# Side-chain substitutions in a minibinder against a CobW C-terminal domain

The surface covered by the binder, on a bacterial CobW C-terminal domain-containing protein, combined helices with a short strand and neighbouring loops. It presented a mixture of hydrophobic and charged side chains.

Target sequence: MGNLGAMGDGELRGAGGMGAEMGLFKERKWEHDLAERSRARFLVRGLLGCTCPEEIFDHYQVRQQVIGSLPAVELMMGDRLLVWIIDGDKIAEPEQTLGRLLHAGRTERDGRGLNRFRLVVVGDFLSWEKQWAHLAEEMDPKVHLHVLPDMEDQCHVKQK

Starting 63-residue binder: MELFDVSLEEIGKLSEEEFKELMKRMAQYFFENVDELSEEEQNELARVYREARQYGREKNLAQ

Modelled complex:
């Protein structure tokens, strides 16, 4: 139990080979921001266009998740909606990865008894959206792909 | 409520890169400022964002 003070706290947990050393700052910011109801609501209704009941925003969870080898932020909302948010910069081979993510999300949705799964890829991925959103809905009409722009500017002072 | 004064015709004339930048700035502004907006304002901004994005897709800006 000895050395958690120096190595296991905060950024030192990342030094043990954990996600902080692998550039999880965007995922941490998403997790932090989406803990706020207003931001989760704006994401889901505004940016993703979901017409879900308002009460799902009163009872939801946000957590970090790892899907295969990809870090993700997970929203599980009102026993109805599963959302995974993935940094597009971390997807090295989209043609081999997007299908796996969509299938994994569908499987997780079903295993948790949820109604709908939405995969969100953040970044310069808009060219992939048309084809893969279509393929997702052909696979399952309650499986969707969305691409959002990266809402973080490049290097600027972070005050967290 | 209109926080961005960008017509759909102007959106249709954008290059792909300009369109991506506009969508980024709209989403960024809305997401960063949501706590200062009423729910009515949030709904209106969300509608504007989705309409702009749909219009851009119809004009093949996001390919």
């Amino acid at each position: 139990m000895g050395n958690l003070g120096a190595m296991g706290d905060g950024e030192l947990r990342g030094a043990g080979g954990m996600g902080a050393e692998m550039g999880l700052f965007k995922e941490r910011k998403w997790e932090h921001d989406l803990a706020e109801r207003s931001r989760a609501r704006f994401l889901v209704r505004g940016l993703l266009g979901c017409t879900c009941p308002e009460e799902i925003f009163d009872h939801y969870q946000v957590r970090q998740q790892v899907i295969g080898s990809l870090p993700a932020v997970e929203l599980m909302m009102g026993d109805r909606l599963l959302v995974w948010i993935i940094d597009g910069d971390k997807i090295a081979e989209p043609e081999q990865t997007l299908g796996r993510l969509l299938h994994a999300g569908r499987t997780e949705r079903d295993g948790r008894g949820l109604n709908r799964f939405r995969l969100v890829v953040v970044g310069d991925f808009l060219s992939w959206e048309k084809q893969w959103a279509h393929l997702a809905e052909e696979m399952d009409p309650k499986v969707h792909l969305h691409v959002l722009p990266d809402m973080e500017d490049q290097c600027h002072v972070k005050q967290k | 409520m209109e926080l961005f004064d960008v017509s759909l015709e102007e959106i249709g004339k954008l290059s792909e890169e300009e369109f991506k930048e506009l969508m980024k700035r709209m989403a960024q502004y809305f997401f960063e400022n949501v706590d200062e907006l009423s729910e009515e304002e949030q709904n209106e901004l969300a509608r504007v964002y989705r309409e702009a994005r749909q219009y851009g897709r119809e004009k093949n800006l996001a390919q």

The binder's second helix lay against target W30, L34, F42 and M151, and its third against target G46, L47, L126 and E129. All structures and outcomes described here were computed rather than measured. Each round altered the working design, the best binder up to that point, and was compared with it.

## Round 1: R53K

Binder R53, in the third helix, touched target L126, formed a salt bridge with E129 and hydrogen-bonded to the V147 backbone. Swapping in lysine gave a stronger predicted binder, which became the working design. K53 kept both polar interactions but lost the L126 contact. Its smaller charged group may have fitted more easily, although the contacts did not explain the gain.

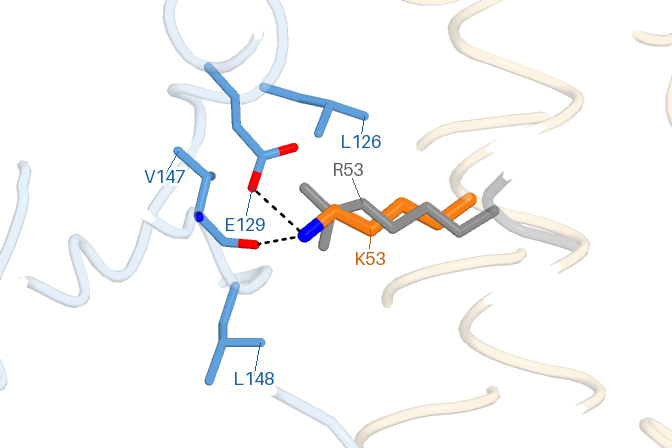
R53K beside target L126, E129 and V147, with the old side chain gray, the new one orange and target residues blue. Each close-up shows one of several predicted models, with close polar atoms joined by dashes; the text counts only contacts that most of the models share.

## Round 2: E32W+Q63N

Binder E32, in the second helix, grazed target R39 and Q154, while the terminal Q63 brushed target S127. In a word, predicted binding was worse. W32 reached target K29 and the M151 backbone, N63 had no lasting contact, and binder F31 and A46 lost target W30 and F42, respectively. The bulky tryptophan may have shifted the helix, but neither substitution was tested alone.

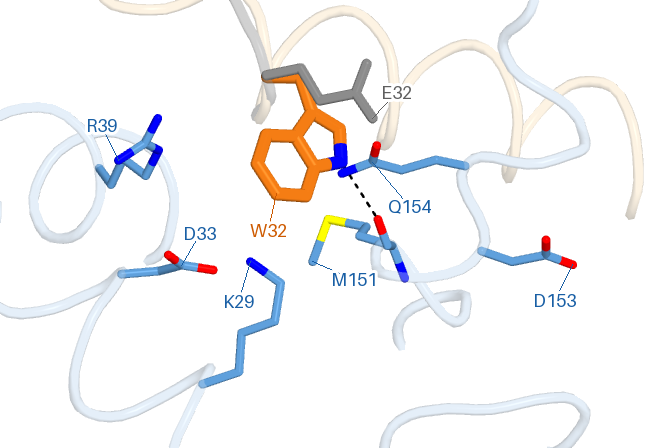
E32W with target K29, R39, M151 and Q154.

## Round 3: K24H

Binder K24, in the second helix, lay against target P149 and formed a salt bridge with E152. This variant was predicted to bind much more weakly. H24 hydrogen-bonded to the target backbone at D150 and E152 and touched Q154, but the salt bridge and P149 contact disappeared. A short, mostly neutral histidine probably could not replace lysine's reach and charge.

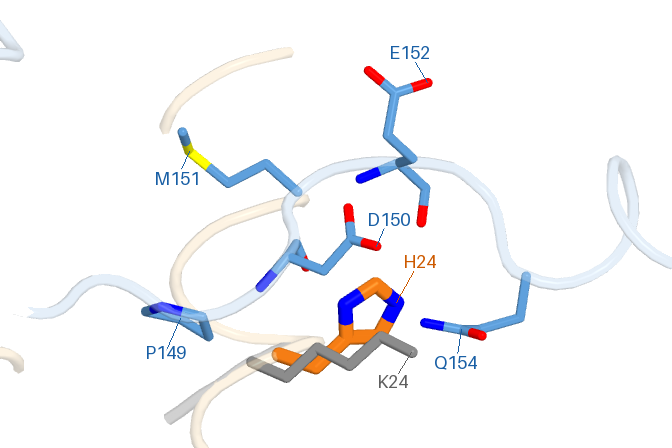
K24H with target P149, D150, E152 and Q154.

## Round 4: A46G

Binder A46, in the third helix, rested against target F42 and G46. The substitution was predicted to favor complex formation and was carried forward. Glycine only skimmed those residues, while binder R50 gained a hydrogen bond to the target R45 backbone. Removing the methyl group perhaps let the helices approach more closely, outweighing glycine's usual cost to helix stability.

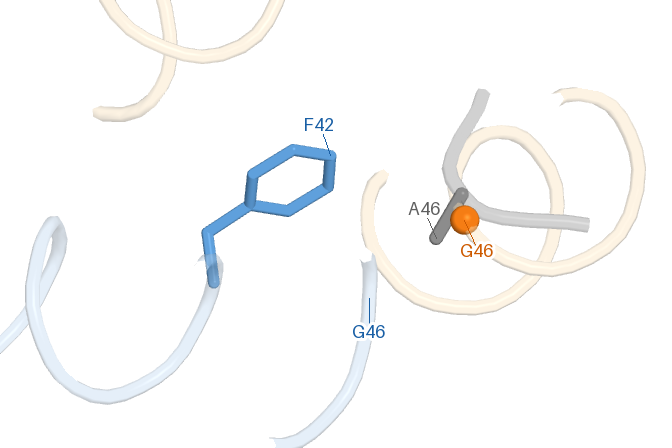
A46G opposite target F42 and G46.

## Round 5: F31D+R50D

Binder F31 nestled among target W30, D33, L34, R39 and M151. Binder R50 hydrogen-bonded to the backbone of target R45 and G46 and touched L47 and G49. Introducing both aspartates left a far weaker predicted binder, and the working design was retained. The complex could not be modelled reliably, so new contacts were unknown. Aspartate would be expected to suit neither a largely hydrophobic pocket nor backbone carbonyls.

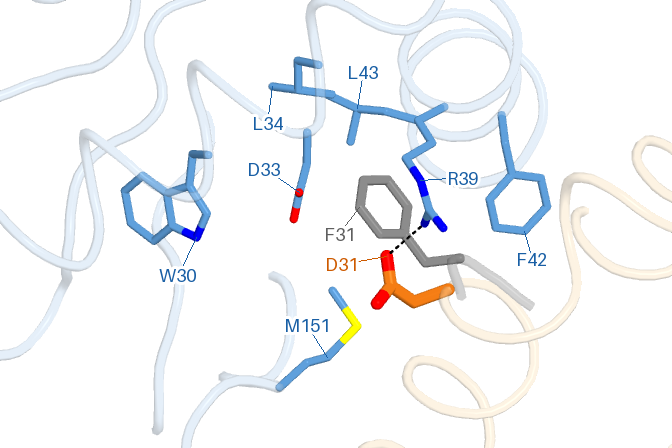
F31D with target W30, L34, R39 and M151.

## Round 6: M26R

Binder M26, in the second helix, had no persistent contact with the target. The predicted effect was, in a word, neutral, and the substitution was not kept. Arginine also stayed clear of the target. Binder F31 lost target W30, suggesting that this loss alone need not be costly.

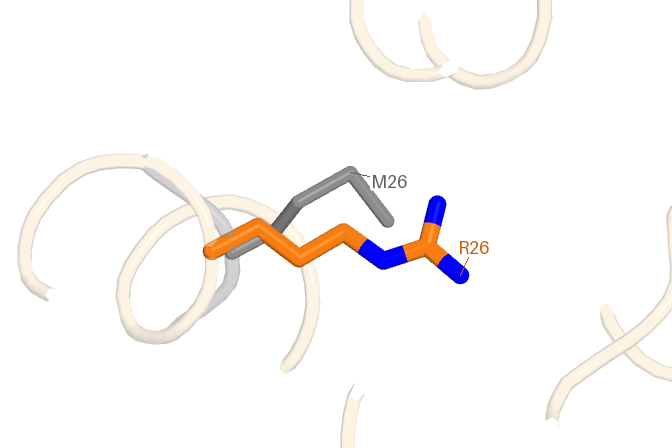
M26R, with no target residue close enough to draw.

## Round 7: A27G+R50Q

Binder A27 sat against target M151, and binder R50 bonded to the backbone of target R45 and G46. The variant bound less well in the prediction. G27 scarcely reached M151, which binder F31 also lost, while Q50 bonded to the target backbone at G46 and L47. Either looser packing around M151 or the loss of arginine could have been responsible.

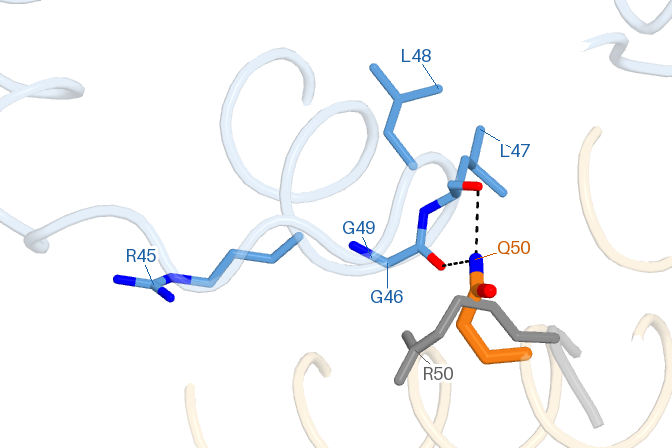
R50Q with target R45, G46, L47 and G49.

## Round 8: Y49W

Binder Y49, in the third helix, leaned on target L47. The substitution was predicted to leave complex formation essentially unaffected and was set aside. Tryptophan kept L47 and extended to target L148 and P149. There seemed to be room for a larger ring, but little reward for filling it.

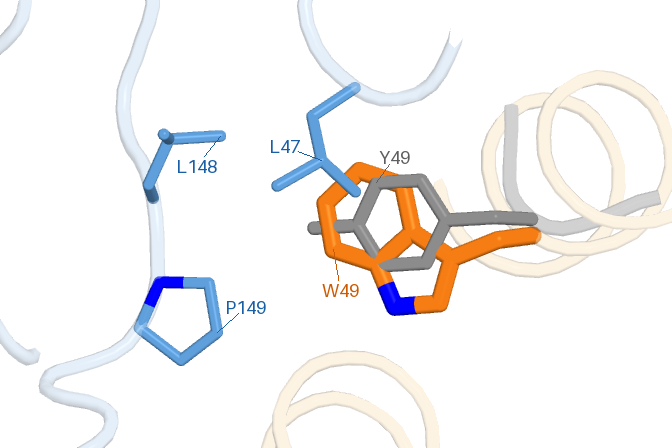
Y49W with target L47, L148 and P149.

## Round 9: R50Y

Binder R50 lay along target L47 and G49 while bonding to the R45 and G46 backbone. Swapping in tyrosine alone produced a much weaker predicted binder. Y50 made only glancing contact with target G46 through G49, and the hydrogen bonds vanished. Carbonyls exposed at the end of a helix welcome a positive hydrogen-bond donor, a role the rigid, neutral ring apparently could not fill.

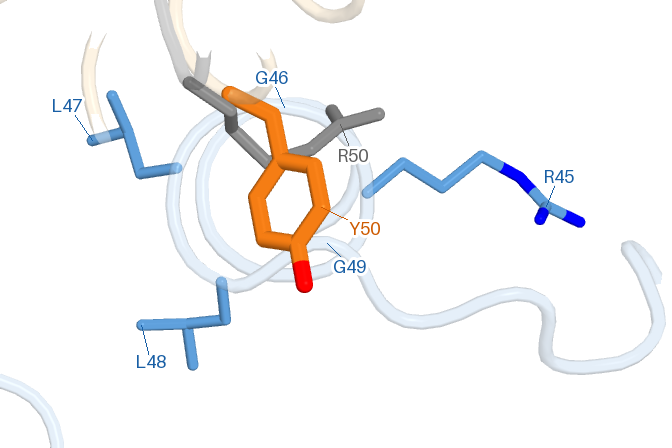
R50Y with target R45 through G49.

## Round 10: F30Y+N43D

Binder F30, in the second helix, contacted target F42, while N43, in the third, lightly touched target R41 and R45. In a word, predicted binding was better, and both substitutions entered the working design. Y30 kept the F42 contact, D43 formed salt bridges with both arginines, and binder E39 gained one with target R37. Charge complementarity offered a plausible explanation, although the two substitutions were never separated.

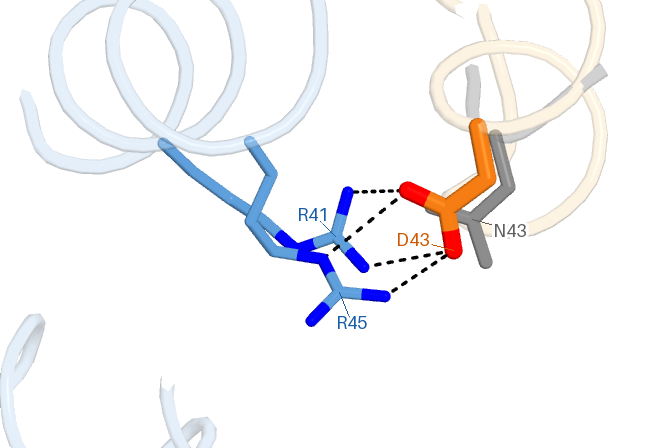
N43D with target R41 and R45.

## Round 11: K20Y+D35R

In the binder's second helix, K20 formed a salt bridge with target D124, and D35 hydrogen-bonded to target S38 near the similarly charged E36. This variant was predicted to bind about as well, and it was not adopted. Y20 spread over target G123, D124, L126 and P149 and bonded to the D150 backbone, while R35 paired with E36. These gains may merely have balanced the interactions surrendered.

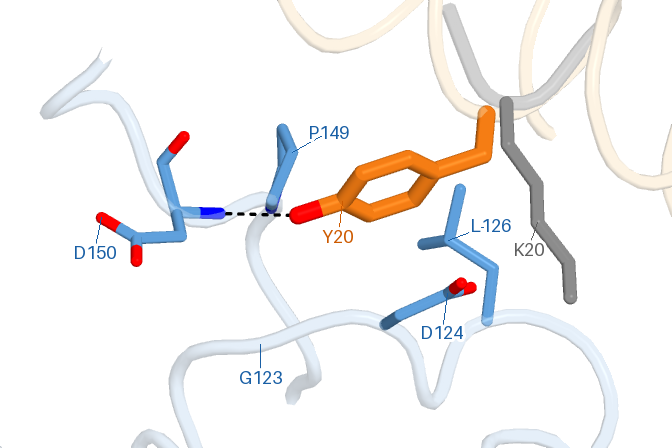
K20Y with target D124, L126, P149 and D150.

## Round 12: R50W+L61R

Binder R50 bonded to the backbone of target R45 and G46, and L61, late in the third helix, touched target K130. The pair was predicted to disfavor complex formation strongly. W50 contacted target L48 and G49 without those hydrogen bonds, and R61 left the interface. The result echoed R50Y, although repulsion between R61 and K130 might also have contributed.

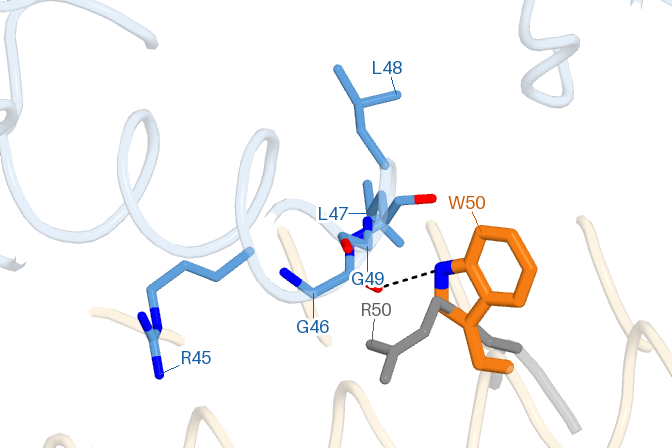
R50W with target R45, G46, L48 and G49.

## Round 13: N60G

Binder N60, near the end of the third helix, did not engage the target. Swapping in glycine gave an equally good predicted binder, and the working design stood. G60 was likewise out of contact, so there was probably little to gain or lose.

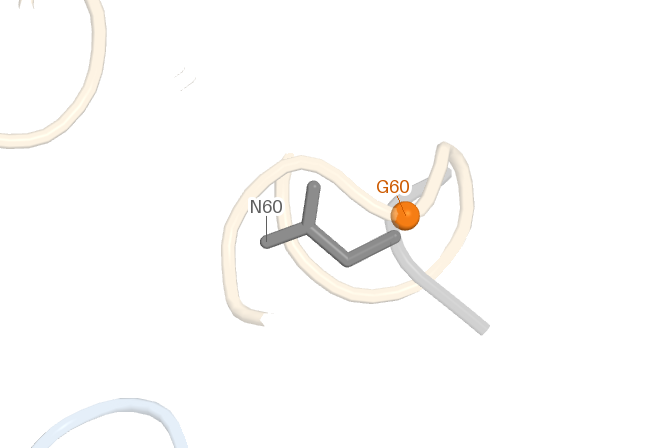
N60G, with no target residue within drawing range.

## Round 14: N33E

Binder N33, in the second helix, had no regular partner on the target. The predicted result was, in a word, worse. Glutamate found no partner either. Elsewhere, binder F31 and Q42 lost target W30 and F42, respectively, while binder D35 gained a salt bridge with target R39. These indirect shifts gave no clear explanation.

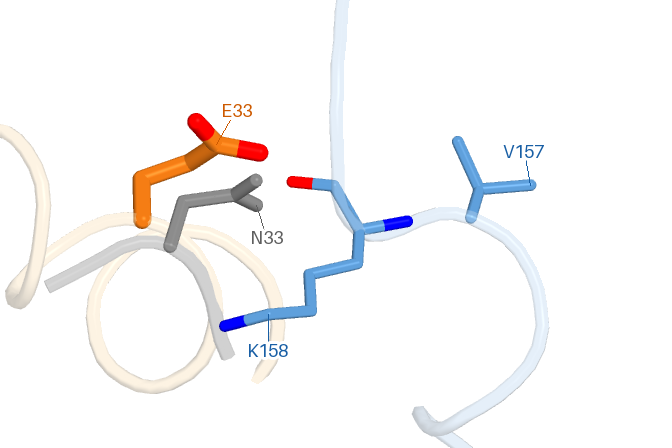
N33E with target V157 and K158.

## Round 15: Y29F

Binder Y29, also in the second helix, lay outside the interface. The variant was expected to bind about the same and was not retained. Phenylalanine made no lasting contact either, suggesting that the hydroxyl mattered little to recognition.

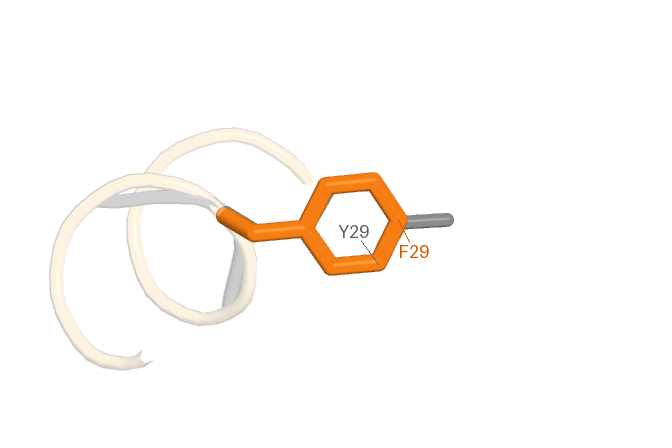
Y29F, with no target residue near enough to show.

## Round 16: A27S+D35T

Binder A27 contacted target M151, and binder D35 hydrogen-bonded to target S38. Together, the substitutions were predicted to disfavor complex formation sharply. S27 lost M151 and only brushed target P149, while T35 touched target E36 and R39 without the S38 bond. The binder also lost contacts with target W30, F42 and L126. Both substitutions that replaced A27 loosened its hold on M151, but neither was tested in isolation.

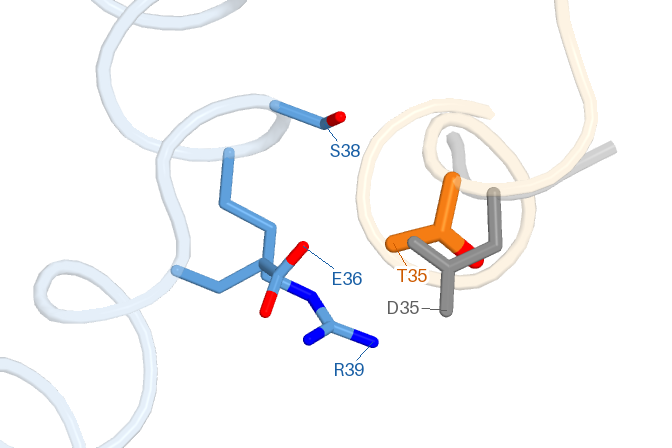
D35T with target E36, S38 and R39.

## The final design

The best design overall combined R53K, A46G and F30Y+N43D. It was predicted to bind far better than the starting design, with a confidently modelled interface.

Final sequence: MELFDVSLEEIGKLSEEEFKELMKRMAQYYFENVDELSEEEQDELGRVYREAKQYGREKNLAQ

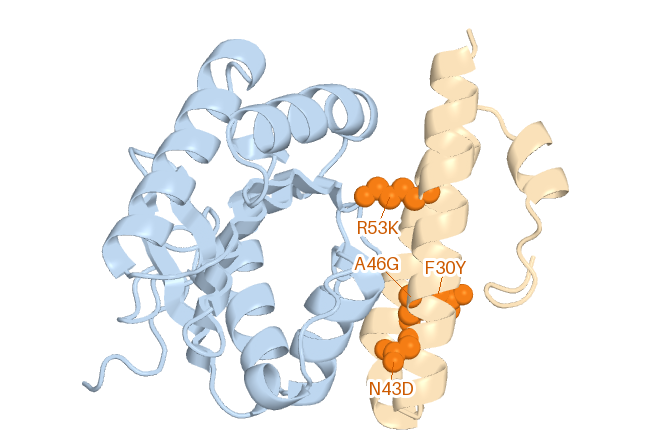
The final complex, with the target pale blue, the binder pale orange and side chains that differ from the start as orange spheres.

## What the target wants from a binder

The predictions favored a hydrophobic centre, with binder F31 among target W30, L34 and M151, alanine at position 27 against M151, and an aromatic ring at 30 and valine at 34 against target F42. Opposite target G46, glycine was preferred to alanine at binder position 46.

Around this centre, they favored long, positive binder side chains: R50 at the target R45 and G46 backbone, K24 beside target P149 and E152, and K53 at target E129. Acidic binder residues at 39 and 43 complemented target R37, R41 and R45, although D43 was assessed only together with Y30.

The clearest substitutions to avoid were tyrosine at binder position 50 and histidine at 24. Every variant replacing R50, A27 or F31 had weaker predicted binding, though most carried a second substitution. Those tried at 26, 29, 49 and 60 changed little, while glutamate at 33 was unfavorable despite lying outside the interface. Additional contacts alone did not ensure better predicted binding.